# Reading a nanobody interface with ribosome modulation factor

The site on ribosome modulation factor from Microbulbifer poses a mixed chemical problem. Greasy helical side chains sit beside charged residues and glycine-containing loops, so a binder has to bury nonpolar surface without leaving polar groups short of partners.

Target sequence: MKRQKRNPNDRALHKGYVAAVQGRDHDSCPYQSGSLHQEWVNGWRQGREDIWSGFGPAAQAQRLESM

Starting nanobody (VHH): QVQLQESGGGLVQAGGSLRLSCAASGGTLSNYVMAWFRQAPGKAREFAAGIFWGSGFTDYEDSVKGRFTISRDNAKNTMYLQMNSLKPEDTAVYYCAALRLNPDTVRIDTNAYQYWGKGTQVTVSS

Modelled complex:
């Protein structure tokens, strides 16, 4: 059984990304300051960029097969 | 499967207004993001305005902010784009697109718009 261990910064980054693609505003960040706040905002920014990129299924398939 | 049909495009003088509609059929939209993209002649397709159907959160490309308003009518499964103070630079084919969000995970399939309309021409004359 594979065990995944995420550091708090990786979790904050992921939560920010999820918030953006779920349509939650930038100020929904659960962290008030510090590195976790910064990582959440970085993730949120990436999610916003991804959601409005306009990728179609062909472009997405190309990204998935990129190694 | 969601099908999208745009309407409301046309020819309008600069400073005028148009309202685009995008009717969706074939499913409920609660887990979708919907957006308007536009493509001017000789340019790449670009985001104009978007709405998260479930939450109602909206976002806009900077060049249209304050002039365009995206909205939805949940009962009619229809998204609208009210375009005011139109400029010749707004001339483009406008596409309606839908992206299904995965409620269990947020992965690559949430980044790909799976459904696209055929587009509606908007022409703004000087």
């Amino acid at each position: 059984m594979k065990r995944q261990k995420r550091n708090p910064n990786d979790r904050a980054l992921h939560k920010g990304y999820v918030a953006a693609v779920q349509g939650r505003d930038h100020d929904s960040c659960p962290y008030q300051s510090g590195s976790l706040h910064q990582e959440w905002v970085n993730g949120w920014r990436q999610g916003r960029e991804d959601i409005w990129s306009g990728f179609g299924p062909a472009a997405q398939a190309q990204r998935l097969e990129s190694m | 499967q969601v099908q999208l049909q745009e309407s409301g495009g046309g020819l309008v003088q600069a400073g005028g207004s148009l309202r685009l509609s995008c009717a969706a059929s074939g499913g409920t939209l609660s887990n979708y993001v919907m957006a308007w993209f536009r493509q001017a002649p000789g340019k790449a397709r670009e985001f104009a305005a978007g709405i998260f159907w479930g939450s109602g959160f909206t976002d806009y490309e900077d060049s249209v902010k304050g002039r365009f308003t995206i909205s939805r009518d949940n009962a009619k499964n229809t998204m609208y784009l009210q375009m005011n103070s139109l400029k010749p630079e707004d001339t483009a084919v406008y596409y309606c697109a839908a992206l299904r969000l995965n409620p269990d995970t947020v992965r690559i399939d949430t980044n790909a718009y799976q459904y696209w309309g055929k587009g509606t021409q908007v022409t703004v004359s000087s």

All structures and binding changes here are computed, not observed in an experiment. Numbering runs sequentially along each chain and follows no antibody scheme.

At the start, binder residues Val33, Ala35, Phe47, Phe52 and Asp59 surround the target's helical Trp52, while CDR3 reaches target Ile51, Val21 and Gly54. Substitutions are always in the binder, and each variant is built on and compared with the template, the best design so far.

## 1. G50T, F57V and L99F

The predicted effect of G50T, F57V and L99F on target binding: probable impairment. In the template, CDR2 Gly50 grazes target Trp52, Phe57 lies against target Gly23 and Asp25, and CDR3 Leu99 meets target Ile51. Extra bulk at 50 or 99 could crowd the helix, but the variant has no reliable pose to check this against.

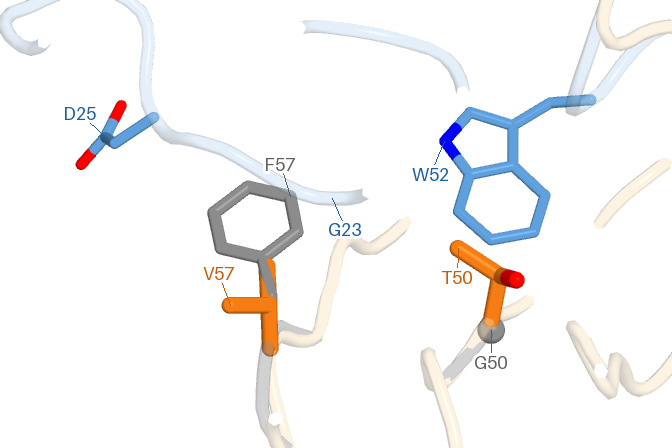
F57V and G50T laid onto the template's pose near target Gly23, Asp25 and Trp52, with old side chains gray, new ones orange and target residues blue. In every panel, a dashed line is a polar contact in that particular model; some don't hold up in repeat predictions, and the text doesn't count them.

## 2. D59Q, I108N and Y113W

With D59Q, I108N and Y113W, the binder is predicted to bind less tightly. CDR2 Asp59 normally forms a salt bridge with target Arg48 and a hydrogen bond to target Trp52. CDR3 Tyr113 hydrogen-bonds to the target's Ile51 backbone, while Ile108 has no lasting contact. Removing the charge and the phenolic hydroxyl may both be costly, though the variant's placement is uncertain.

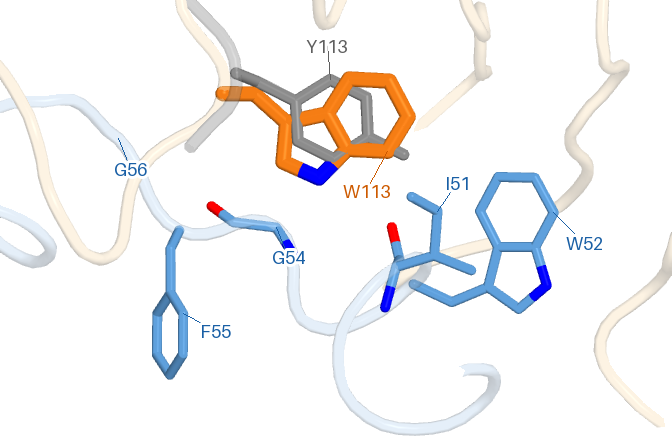
Y113W overlaid on the template's pose, with target Ile51, Trp52 and Gly54.

## 3. G50L and N111L

Introduced into this binder, G50L and N111L are a predicted setback. CDR3 Asn111 has no steady partner on the target, and Gly50 only brushes target Trp52. No dependable pose emerges. Both threonine and leucine at 50 have now appeared in weaker variants, which suggests little room there, although neither comes alone.

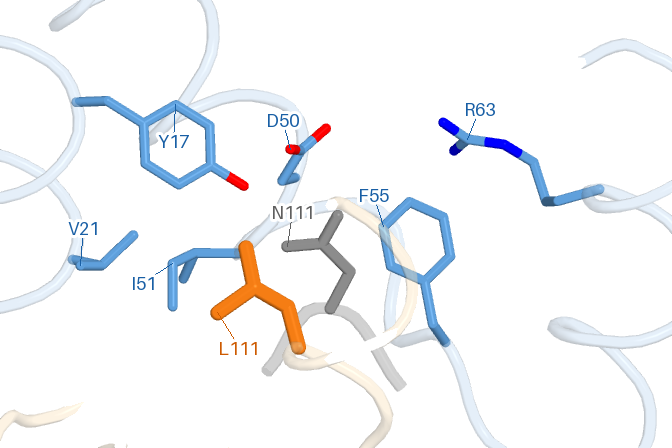
N111L with target Tyr17, Val21, Ile51 and Phe55.

## 4. V33I and F52Y

Carrying V33I and F52Y, the binder is expected to attach less firmly. CDR1 Val33 rests against target Ile51 and Trp52, and CDR2 Phe52 spans those residues and target Val21, Gln22 and Gly23. The new geometry is unresolved. An added carbon and a hydroxyl are small changes, but a snug patch may have no space for the first or no partner for the second.

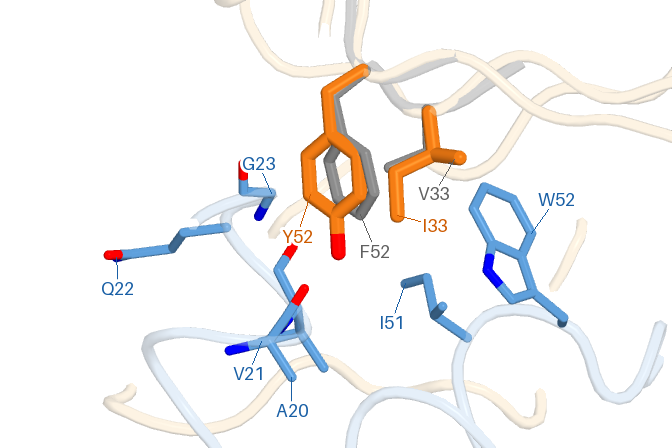
F52Y and V33I on the template's pose, near target Val21, Gly23, Ile51 and Trp52.

## 5. V33F, A112S and Y113V

The computed verdict on V33F, A112S and Y113V: probable impairment. Phenylalanine puts a ring where Val33 already meets the target helix, and valine cannot supply Tyr113's hydrogen bond to the target backbone. Ala112 only skims target Phe55. Crowding and a lost bond are both plausible, but without a credible pose they remain guesses.

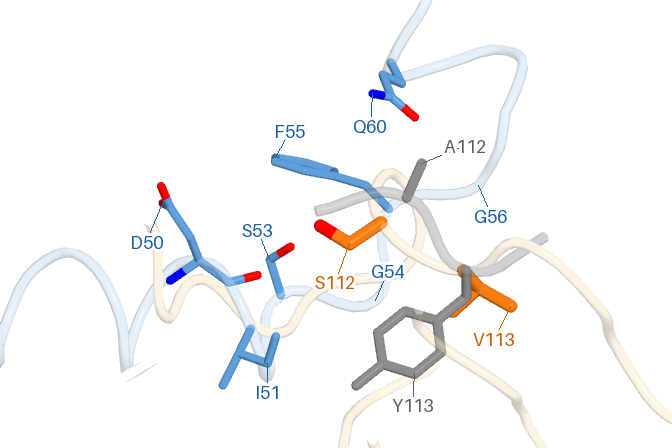
Y113V and A112S superimposed on the template's pose, beside target Ile51, Gly54 and Phe55.

## 6. F52Y, S55N and Y113K

With F52Y, S55N and Y113K, the binder appears in the model to bind less tightly and cannot be placed reliably. CDR2 Ser55 has only a glancing contact with target Gly23. Lysine at 113 replaces the ring lying against target Gly54 with a flexible, charged chain. Tyrosine at 52 again accompanies a loss, but either companion could be responsible.

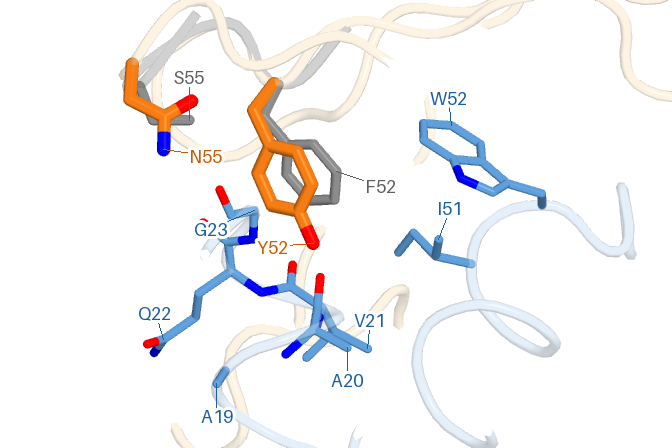
F52Y and S55N laid onto the template's pose, with target Val21, Gln22, Gly23 and Trp52.

## 7. F52V, S55D and L101N

In this binder, F52V, S55D and L101N amount to a predicted setback. Valine is too short to cover what Phe52 covers, asparagine makes the CDR3 contact with target Val21 polar, and aspartate adds charge near target Gly23. The pose is uncertain, but reduced hydrophobic burial is a reasonable inference.

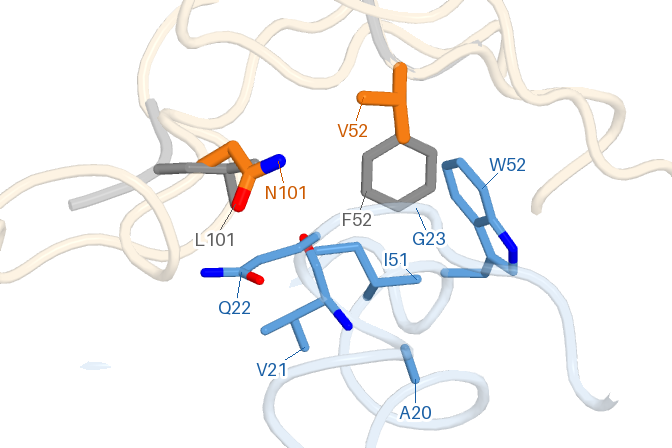
F52V and L101N on the template's pose, facing target Val21, Ile51 and Trp52.

## 8. D59E and L99R

Carrying D59E and L99R, the binder should attach less firmly, according to the prediction. Glutamate keeps Asp59's charge but extends its reach, which might upset the pairing with target Arg48 and Trp52. Arginine brings a charge to where Leu99 meets nonpolar target Ile51. No trustworthy pose is available to separate these effects.

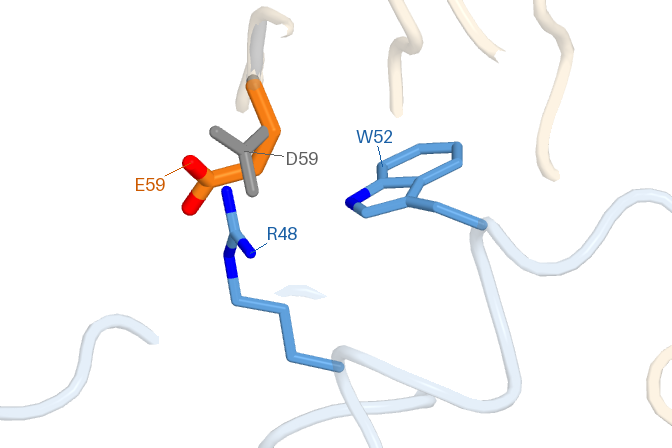
D59E overlaid on the template's pose next to target Arg48 and Trp52.

## 9. V33A and F57S

The predicted effect of V33A and F57S: probable improvement. Phe57 merely leans on target Gly23 and Asp25, whereas Ser57 hydrogen-bonds to target Asp25 and Arg48. A small hydroxyl group, able to both donate and accept, seems to suit this charged edge.

Ala33 keeps its contact with target Trp52 but gives up Ile51, and binder Val106 loses target Val18 and Val21. The new hydrogen bonds may outweigh that lost packing, though the two substitutions share the credit. Both enter the template.

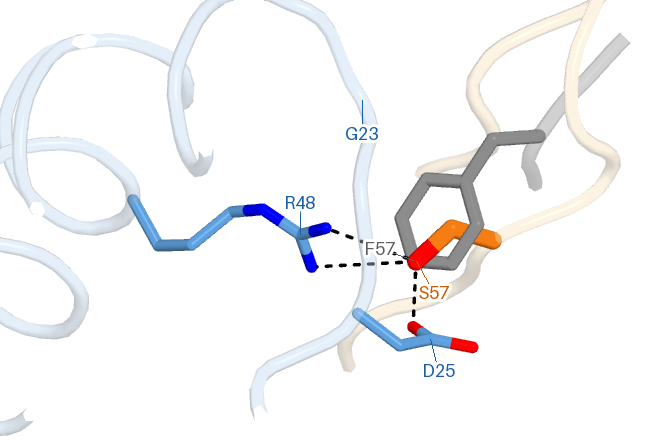
F57S with target Gly23, Asp25 and Arg48.

## 10. I51L, S57Y and A112Y

With I51L, S57Y and A112Y, the binder is predicted to bind far less tightly. The binder's own Ile51 only grazes target Trp52, and Ala112 lightly touches target Phe55 and Gly56. Tyrosine at 57 has a hydroxyl, but probably holds it too far out to reproduce serine's bonds. A ring at 112 could also crowd the target loop, though the pose is too uncertain to tell.

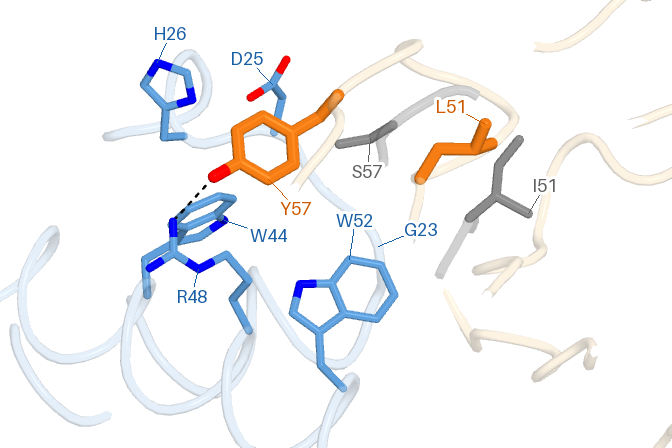
S57Y and I51L near target Asp25, Trp44, Arg48 and Trp52.

## 11. F52D and S57A

Introduced together, F52D and S57A are a large predicted setback, leaving no convincing pose. Aspartate swaps the ring against target Ile51 and Trp52 for a charge that is costly to bury. Alanine removes the hydroxyl that bonds to target Asp25 and Arg48. Either could account for the loss.

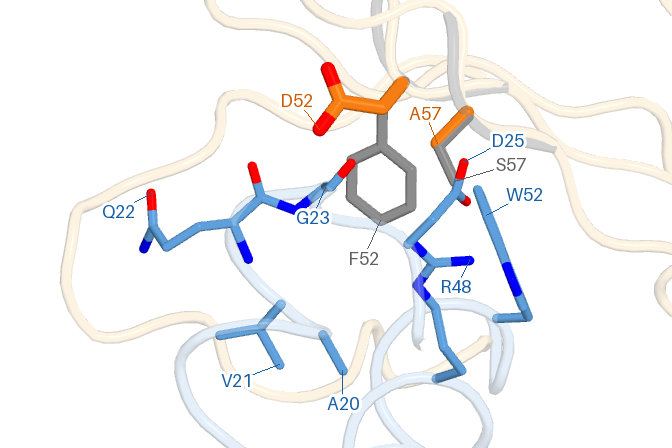
F52D and S57A on the template's pose, with target Gly23, Asp25, Arg48 and Trp52.

## 12. R107S

Carrying R107S, the binder is expected to attach far more firmly. CDR3 Arg107 only brushes target Tyr17, and Ser107 has no steady target contact, so local contacts do not explain the gain.

The pose shifts, however. Binder Leu101 gains contact with target Ile51, Tyr113 moves its hydrogen bond from the backbone of target Ile51 to that of Trp52, and framework Phe37 leaves target Gly54. Removing a long, charged side chain may let CDR3 seat better. R107S joins the template.

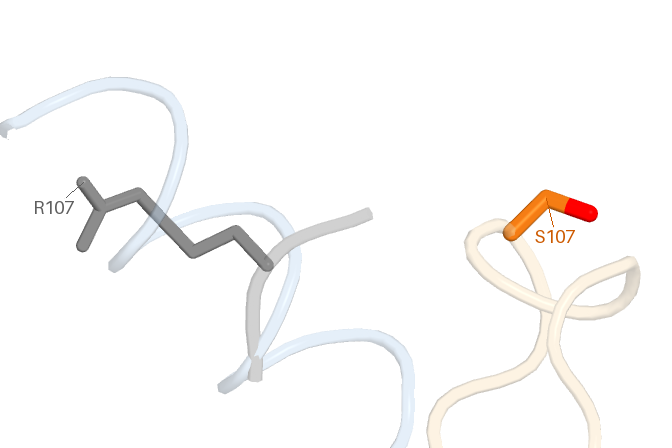
R107S with the old binder laid onto the new pose, and no target residue close enough to be drawn.

## 13. S57P

The computed verdict on S57P: probable impairment. Proline still touches target Asp25, but the hydrogen bonds to Asp25 and Arg48 disappear, and binder Phe52 loses target Gln22. A new backbone hydrogen bond between binder Thr110 and target Gly56 evidently does not compensate. This lone substitution supports the value of serine's hydroxyl, although proline also constrains the loop.

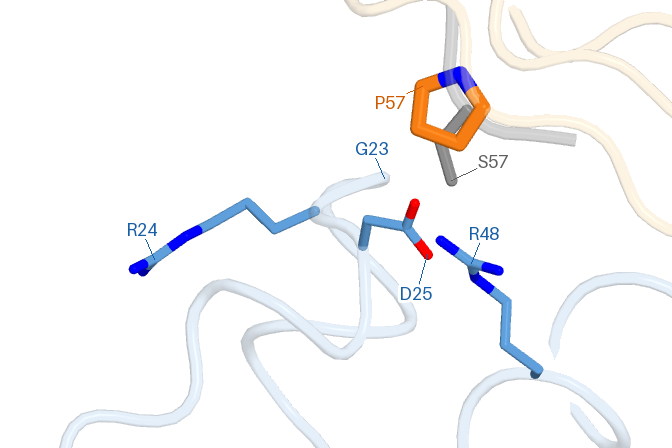
S57P beside target Gly23, Arg24, Asp25 and Arg48.

## 14. S55T, T58A and Q114K

With S55T, T58A and Q114K, the binder appears in the model to bind more tightly. In the current template, Ser55 hydrogen-bonds to the backbone of target Gly23. Threonine keeps that bond and adds packing against the same glycine, while binder Phe52 regains target Val21.

CDR2 position 58 only skims target Arg48 before and after, and CDR3 position 114 has no lasting contact either way. Threonine's extra methyl is the most visible explanation, but it is not tested alone. All three are carried forward.

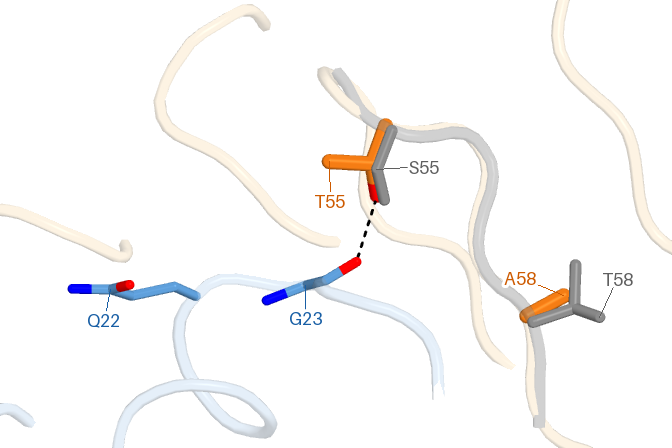
S55T and T58A with target Gln22 and Gly23.

## 15. D59Q

On its own, D59Q is a large predicted setback, and the binder can no longer be placed with confidence. Glutamine can form hydrogen bonds, but it is longer than aspartate and cannot make the salt bridge with target Arg48. Since glutamate also appears in a weaker variant, both charge and reach may matter, though only the glutamine result is isolated.

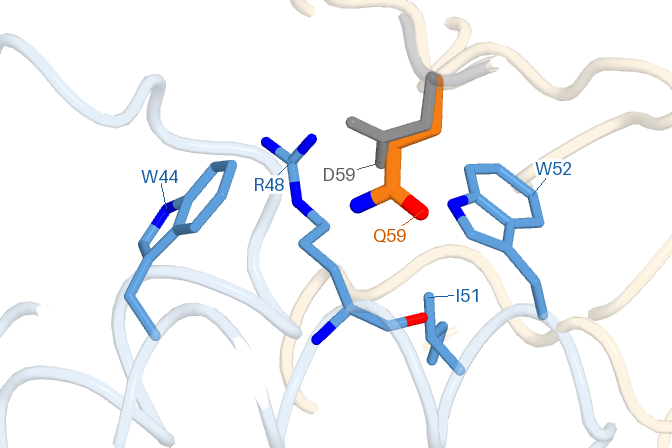
D59Q laid onto the template's pose near target Trp44, Arg48, Ile51 and Trp52.

## 16. A33S, F52L and N111F

Carrying A33S, F52L and N111F, the binder is predicted to attach far less firmly. Serine puts a hydroxyl where Ala33 meets target Trp52, and leucine lacks Phe52's broad, flat face. Phenylalanine adds bulk where Asn111 now grazes target Gly54. With the pose unresolved, no single cause stands out.

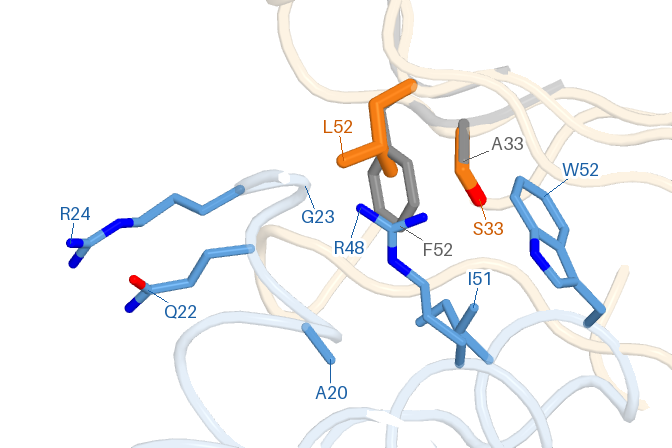
F52L and A33S on the template's pose, with target Gly23, Arg48, Ile51 and Trp52.

## 17. F52W, A58T and A112G

The predicted effect of F52W, A58T and A112G: probable impairment, and a large one. Tryptophan keeps phenylalanine's contacts and adds a hydrogen bond to the target's Val21 backbone, but the pose shifts. Binder Thr55 loses target Gly23, and Ser57 loses its bond to target Arg48.

Gly112 gives up Ala112's backbone hydrogen bond with target Gly54, and Thr58 makes no steady contact. Binder Ala33 gains target Ile51, and Phe37 gains target Trp52 and Ser53, apparently without repaying the losses. The larger ring may displace CDR2, or glycine may loosen CDR3. The template stays unchanged.

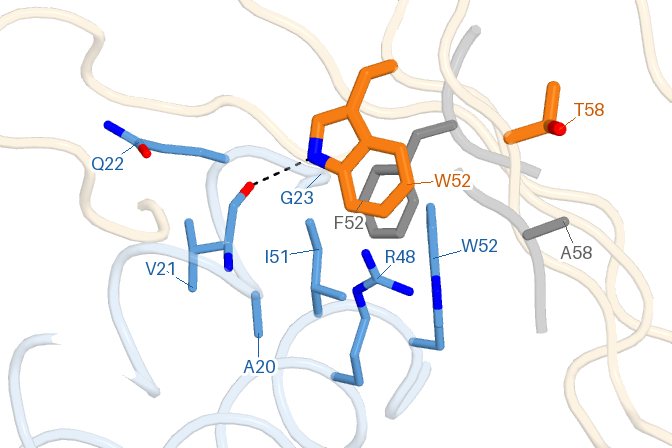
F52W and A58T near target Val21, Gly23, Arg48 and Trp52.

## What this target wants from a binder

The best design overall is variant 14, which carries V33A, S55T, F57S, T58A, R107S and Q114K. It has a confidently modelled interface and is predicted to bind far better than the start.

Final sequence: QVQLQESGGGLVQAGGSLRLSCAASGGTLSNYAMAWFRQAPGKAREFAAGIFWGTGSADYEDSVKGRFTISRDNAKNTMYLQMNSLKPEDTAVYYCAALRLNPDTVSIDTNAYKYWGKGTQVTVSS

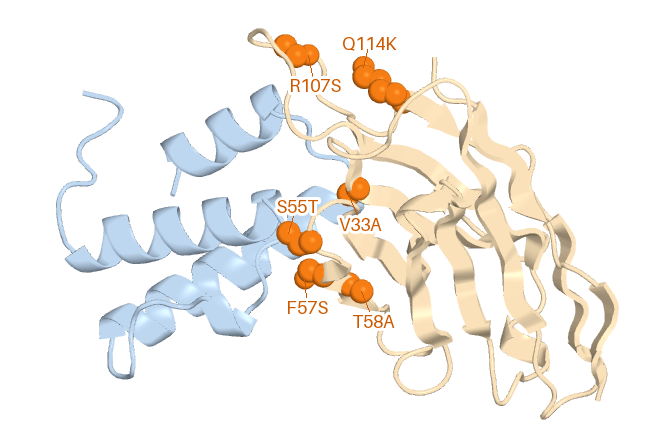
The final complex, with the target pale blue, the binder pale orange and side chains that differ from the start as orange spheres.

The predictions favor a close nonpolar fit around target Trp52 and Ile51. Binder Ala33, Ala35 and Phe47 meet the tryptophan, Leu99 and Leu101 meet the isoleucine, and Phe52 spans both. Every replacement of Phe52 appears in a weaker variant, though always alongside other substitutions.

At the polar edge, they favor short side chains on the binder: Asp59 for target Arg48 and Trp52, Ser57 for target Asp25 and Arg48, and Thr55 for the target's Gly23 backbone. In CDR3, Tyr113 and the Ala112 backbone hydrogen-bond to the target's main chain at Trp52 and Gly54, respectively, while Pro103 rests against target Pro57.

The clearest things to avoid in the binder, each tested alone, are glutamine at 59, proline at 57 and arginine in place of serine at 107. More tentatively, the predictions disfavor bulk at 33 and 50, charge against the hydrophobic patch, replacing Tyr113, and new contacts gained at the expense of existing hydrogen bonds.